# Reshaping a nanobody against a TfoX/Sxy family protein

The target was a TfoX/Sxy family protein from Actinomycetes, or possibly one domain of it. The site was a largely acidic helical face with some nonpolar patches, bordered by loops and a strand.

Target sequence: MAYDEVLADRVREQLEPEGVAAKKMFGGITFMLQGNALANVYEEGLMVRVGPDGMDDALARPGARPFVFRGKEQKGWVVLAEEILDDDVLEDWLTWAMEVTAELPPK

Starting nanobody: QVKLQQSGGGLVQPGGSLRLSCAASESISNALLLGWYRQAPGNQRELVATIFKSGGLVYADSVKGRFTISRDNAKNTVYLQMNNLEPGDTAVYYCNLFQRVDPYSSRRYWGQGTQVTVSS

In silico complex, binder last:
Amino acid sequence: MAYDEVLADRVREQLEPEGVAAKKMFGGITFMLQGNALANVYEEGLMVRVGPDGMDDALARPGARPFVFRGKEQKGWVVLAEEILDDDVLEDWLTWAMEVTAELPPK
Amino acid sequence: QVKLQQSGGGLVQPGGSLRLSCAASESISNALLLGWYRQAPGNQRELVATIFKSGGLVYADSVKGRFTISRDNAKNTVYLQMNNLEPGDTAVYYCNLFQRVDPYSSRRYWGQGTQVTVSS
């Protein structure tokens, strides 16, 4: 497993009481609300879904960067480094991700 | 500092209904989420229902189809309508508000708790 387990535990502790399930997937942990991914902990970072309409606002916040996979920006997702995430900031990001994800049809 | 005042609990027979209310001391229109949680003796607090600022809804599987969360922003109040109540719904119910307190962080506020008892 190539992911920050401490960060993953912090995210799990905040999200499990909210009805979010965690699944181990491909060297990381994916967090699912009603069957849709809202966050991933992969390698050394946290990826959160903010949706395409949320990208400009998300990227204006400290420490948020576009998620780039194999040279391609993954629209609707930002990457956050653990070092900038105190618990209140983390909870705010995760709640935003839950809000966006709750608008999606359940799978 | 937001204060949440709960009301509407009580004793009810199986199959009955109750509506819980949670009035906030400040506007709830900017709250990121509003929720209801419950805790039975000897158990951990568990999610019952969440309503997001966007209108998105989450319900615990155990209450789907029986409970409805709603909000009235004009009255700064969140509600939980509980129908077809069962003994397993017996718990203290807590309302919860999650609100941004600065540009990039937020805080949870909890109501005082309301007892719901379902017994014949």

All structures and binding effects here were computed, not measured. Numbering is sequential along each chain and follows no antibody scheme. Each variant was made by swapping nanobody residues in the incumbent, the best design so far.

## 1. F52D, L57Q

In CDR2, F52 lay against target M98, E99 and A102, while L57 grazed target Q34. Computed binding went down sharply, and no reliable pose emerged. Replacing a packed ring with a carboxylate beside target E99 was the likeliest cause.

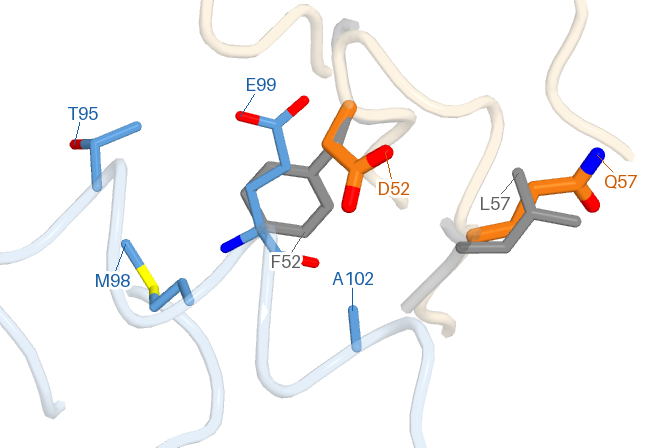
F52D and L57Q overlaid on the incumbent's pose near target M98, E99 and A102, with old side chains gray, new ones orange and target residues blue. Only one of the repeated predictions is pictured each time, with dashes for its possible hydrogen bonds; a bond that most other predictions lack is treated as absent in the text.

## 2. R100H, S105K

In CDR3, R100 formed a salt bridge with target D92 but sat near the positive target R61, and S105 touched target D88. Computed binding held about level, and the incumbent stayed. H100 hydrogen-bonded to target D92, which K105 only brushed. Relief from repulsion may have offset the lost bridge.

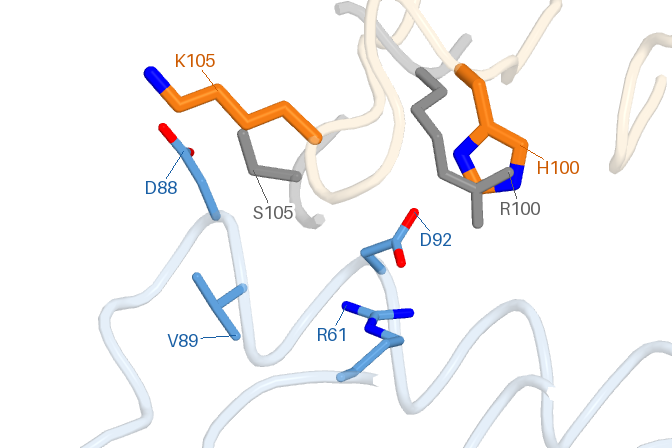
R100H and S105K with target R61, D88 and D92.

## 3. L32Y, L57H

CDR1's L32 rested on target T95, and L57 skimmed target Q34. This pair lowered computed binding. Y32 additionally reached target E99, but binder S54 and Y104 lost hydrogen bonds, suggesting that added bulk had nudged the other loops.

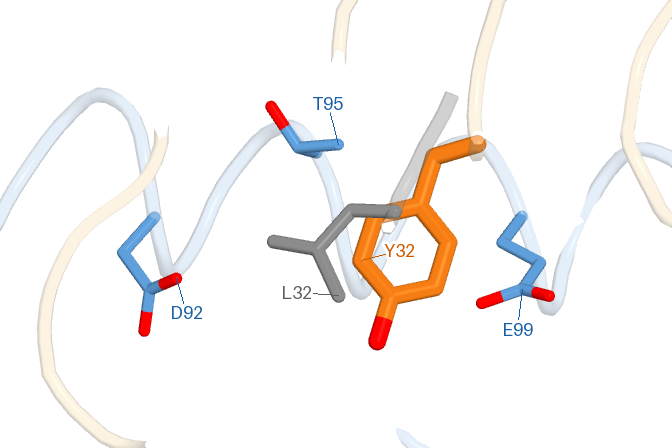
L32Y with target D92, T95 and E99.

## 4. F52Y, F98D

F52 covered target M98, E99 and A102, and CDR3's F98 lay across target E91, D92 and T95. Computed binding fell. Y52 kept the same partners, whereas D98 lost the ring's packing and put negative charge beside target E91, making it the stronger suspect.

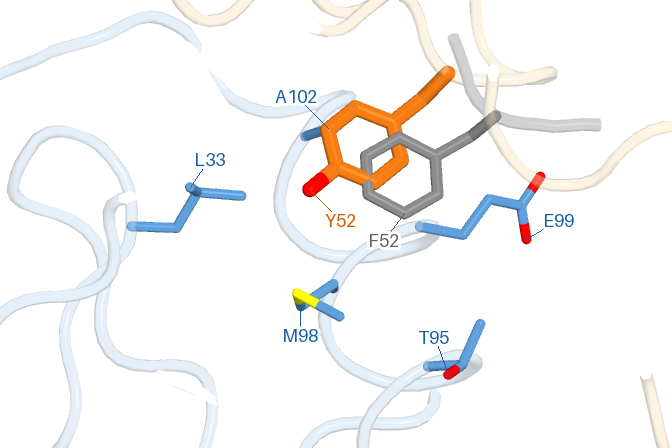
F52Y with target M98, E99 and A102.

## 5. S54Y, L57T

CDR2's S54 hydrogen-bonded to target E103 and, through its backbone, to E99, while L57 lightly touched target Q34. The swaps took computed binding down. Y54 leaned on target E99 but made neither bond, so this spot probably suited a small polar side chain.

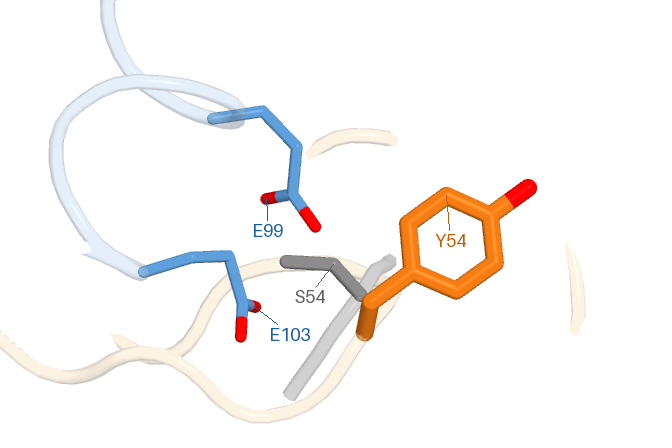
S54Y with target E99 and E103.

## 6. L32H, V58Y

L32 contacted target T95, and CDR2's V58 met L33 on the target's strand. Computed binding dropped steeply, leaving no trustworthy pose. Polar rings may have fitted poorly where aliphatic side chains had been.

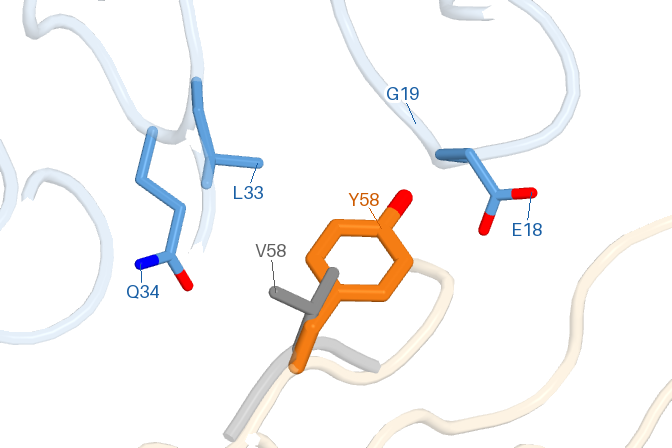
V58Y overlaid on the incumbent's pose near target E18, L33 and Q34.

## 7. V58I, F98R

V58 touched target L33, and F98 spanned target E91, D92 and T95. Computed binding went up, and this variant became the incumbent. I58 extended to target A102, R98 formed salt bridges with target E18 and E91, and binder S106 gained a backbone-to-backbone hydrogen bond with target D88. A cation plausibly suited the acidic surroundings that had faced aspartate in variant 4, though either swap could have contributed.

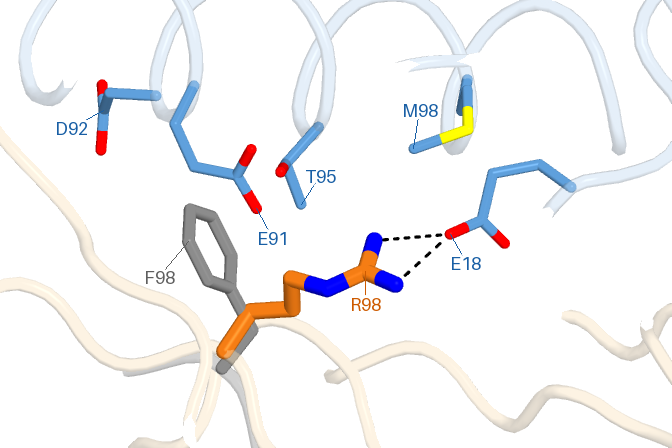
F98R with target E18, E91, D92 and T95.

## 8. S105F, R107G

Both CDR3 residues lay against target D88, with R107 forming a salt bridge to it. A large fall in computed binding followed. F105 still touched target D88, but G107 made no lasting contact and binder S106 lost its backbone bond. Glycine may have loosened the loop as well as removing the charge pair.

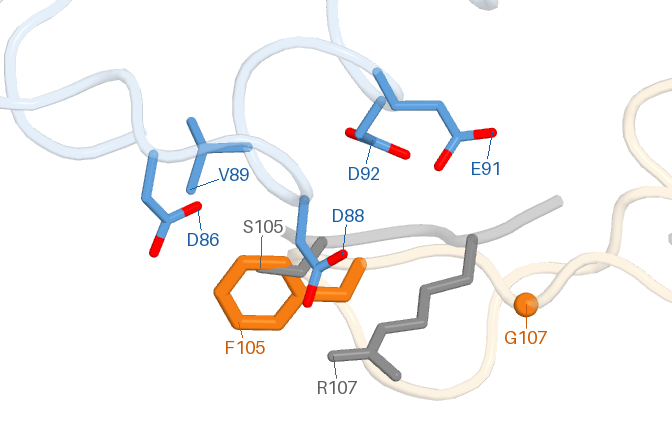
S105F and R107G with target D86, D88 and D92.

## 9. Y104L, R107S

CDR3's Y104 rested on target loop residues R61 and P62, while R107 paired with target D88. Computed binding went far down. Neither replacement held a stable contact, so CDR3 appeared to have lost two footholds at once.

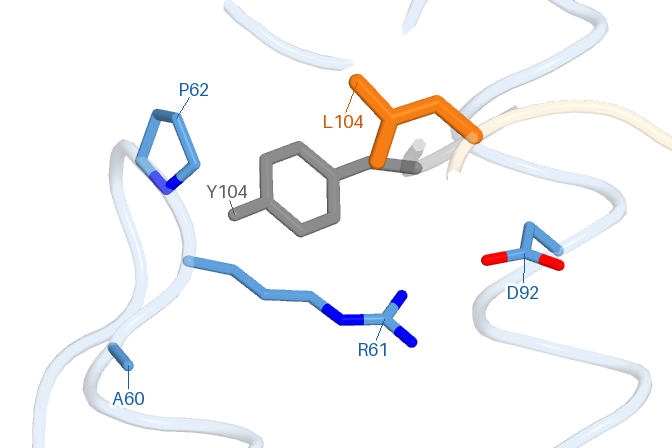
Y104L with target R61 and P62.

## 10. K53R, G56A, P103D

CDR2's K53 grazed target E99, while neither nearby G56 nor CDR3's P103 had a regular partner. Computed binding rose, and all three swaps passed into the incumbent. The new methyl of A56 settled on target A102, R53 remained peripheral, and D103 stayed off the target. That small nonpolar contact was the most direct explanation, although it was never tested alone.

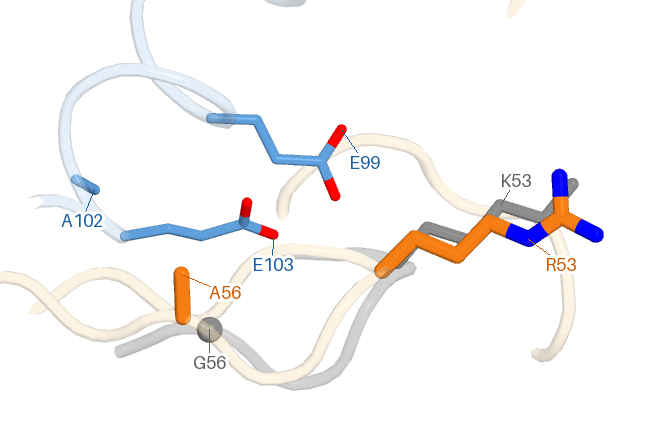
G56A and K53R with target E99, A102 and E103.

## 11. R98K, S105P, R107E

R98 bridged target E18 and E91 and hydrogen-bonded to T95, while S105 and R107 met target D88. Here computed binding declined. K98 paired with target E91 and D92 but not E18, P105 kept its contact, and E107 disengaged. Charge reversal beside target D88 probably hurt, and lysine may have lacked arginine's reach.

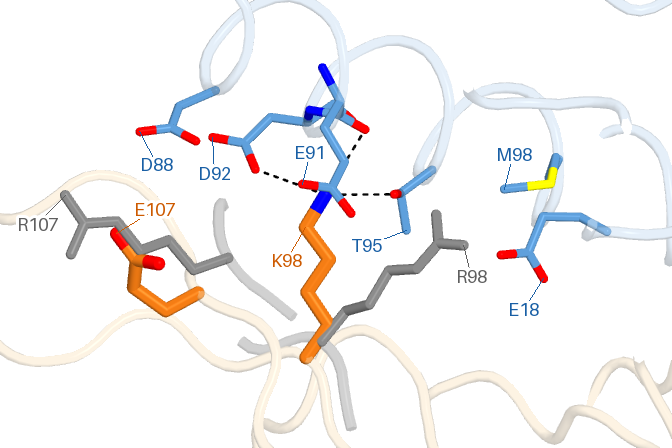
R98K and R107E with target E18, D88, E91 and D92.

## 12. Y104Q, S106N

Y104 lay on target R61 and P62, and S106 hydrogen-bonded to target D88 and D92. Computed binding went down. Q104 shifted to target V89, N106 kept only the bond to target D92, and binder R107 lost its salt bridge. CDR3 seemed less well seated.

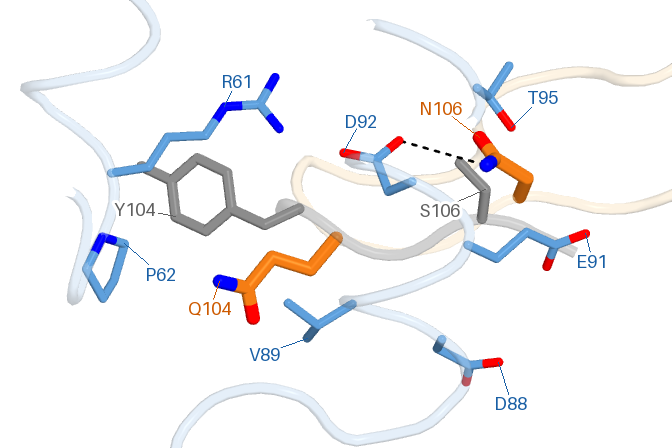
Y104Q and S106N with target R61, P62, D88, V89 and D92.

## 13. N30G, I58L, Y104D

CDR1's N30 had no consistent partner, I58 touched target L33 and A102, and Y104 covered target R61 and P62. The variant lost a great deal of computed binding. L58 traded target A102 for Q34. D104 kept a backbone hydrogen bond to target R61 but none of the packing, hinting that an opposite charge could not replace the ring.

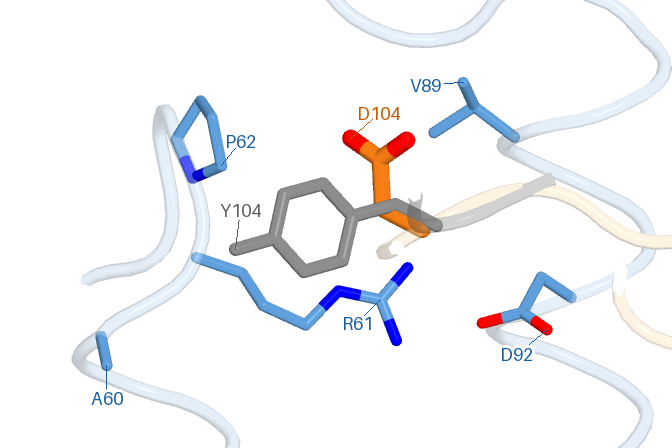
Y104D with target R61, P62 and D92.

## 14. S29F, V101E

Neither S29 in CDR1 nor V101 in CDR3 engaged the target steadily. Computed binding went up, giving a new incumbent. F29 and E101 made no lasting contact either. Elsewhere, binder R100 gained packing on target D92 and S106 moved a hydrogen bond from target D92 to E91, while binder R98 lost its bridge to E91. These mixed changes did not explain the gain.

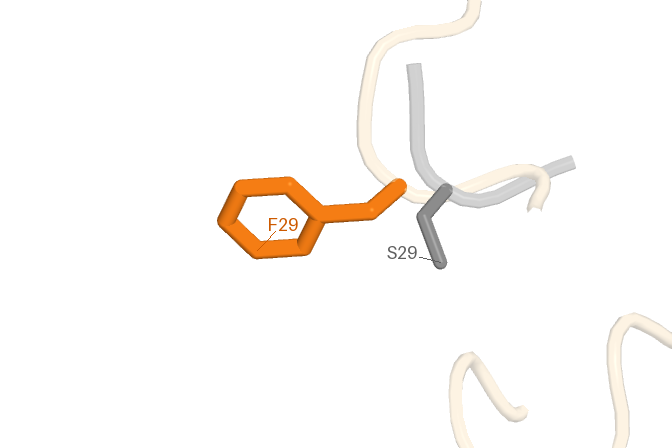
S29F, with no target residue near enough to draw.

## 15. L32I, F52L, Y104F

L32 now only brushed target D92 and T95, F52 covered target M98, E99 and A102, and Y104 sat on target R61 and P62. Computed binding fell heavily. I32 met target E99, L52 retained only target A102, and F104 lay against target R61, D92 and W93. Binder S54 lost its hydrogen bonds to target E99. New salt bridges appeared elsewhere but apparently could not make up for the disturbed packing.

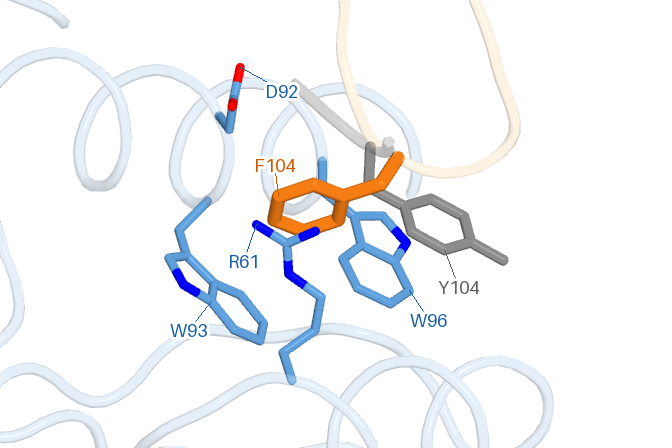
Y104F near target R61, D92 and W93, with the incumbent overlaid on the variant's pose.

## 16. Y104P, S106F

Y104 contacted target R61 and P62, while S106 bonded to target D88 and E91 and touched D92. These swaps sent computed binding far down. P104 moved to target D88, and F106 found no stable partner. Proline's restricted backbone and phenylalanine's bulk may have distorted the loop.

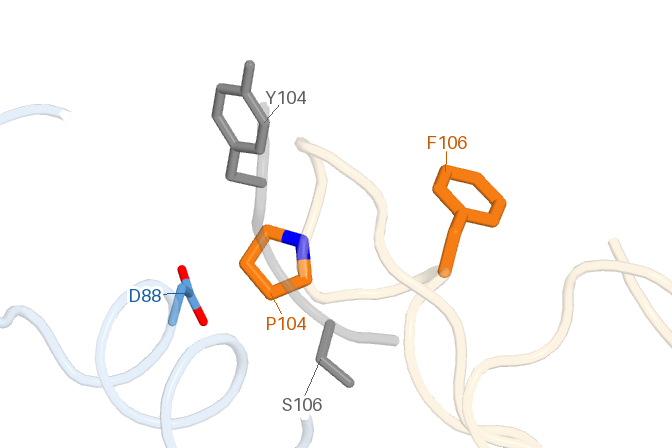
Y104P and S106F near target D88, with the incumbent overlaid on the variant's pose.

## 17. F52W, I58S, S106N

F52 lay on target M98, E99 and A102, I58 on target L33, and S106 along target D88, E91 and D92. Computed binding dropped sharply. With no dependable pose, an oversized ring and lost nonpolar contact were only possible explanations.

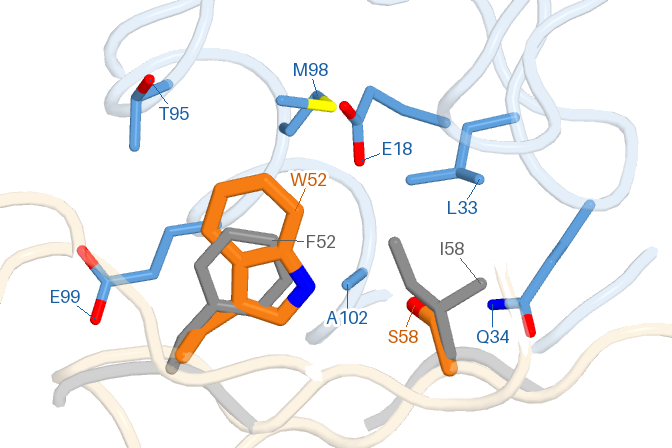
F52W and I58S overlaid on the incumbent's pose near target L33, M98, E99 and A102.

## What the predictions favored

The best design was variant 14, carrying S29F, K53R, G56A, V58I, F98R, V101E and P103D. Its computed binding was far above the start's, and its interface was confidently predicted.

Final nanobody: QVKLQQSGGGLVQPGGSLRLSCAASESIFNALLLGWYRQAPGNQRELVATIFRSGALIYADSVKGRFTISRDNAKNTVYLQMNNLEPGDTAVYYCNLRQREDDYSSRRYWGQGTQVTVSS

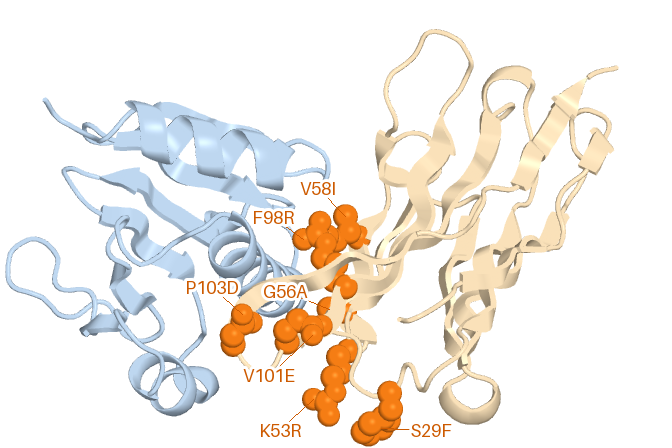
The final complex, with the target pale blue, the nanobody pale orange and the changed side chains as orange spheres.

In CDR2, the predictions favored close nonpolar packing: phenylalanine at 52 over target M98, E99 and A102, alanine at 56 against target A102, and isoleucine at 58 on target L33. A small serine at 54 supplied hydrogen bonds to target E99 and E103. Alongside, the binder's own L33 rested on target T95, and framework Y37 and L47 held target E18.

In CDR3, they favored arginines facing the acids, with 98, 100 and 108 paired to target E18, D92 and E91, respectively. Tyrosine at 104 covered target R61 and P62, and serine at 106 bonded to target D88 and E91. Arginine at 107 also looked worth keeping, although its bridge to target D88 was not among the final contacts.

They disfavored acids at binder positions 52, 98 and 107, larger side chains at 54 and 106, rings at 32 and 58, and every tested replacement of F52 or Y104. Because the swaps always came in groups, each of these preferences remained an inference.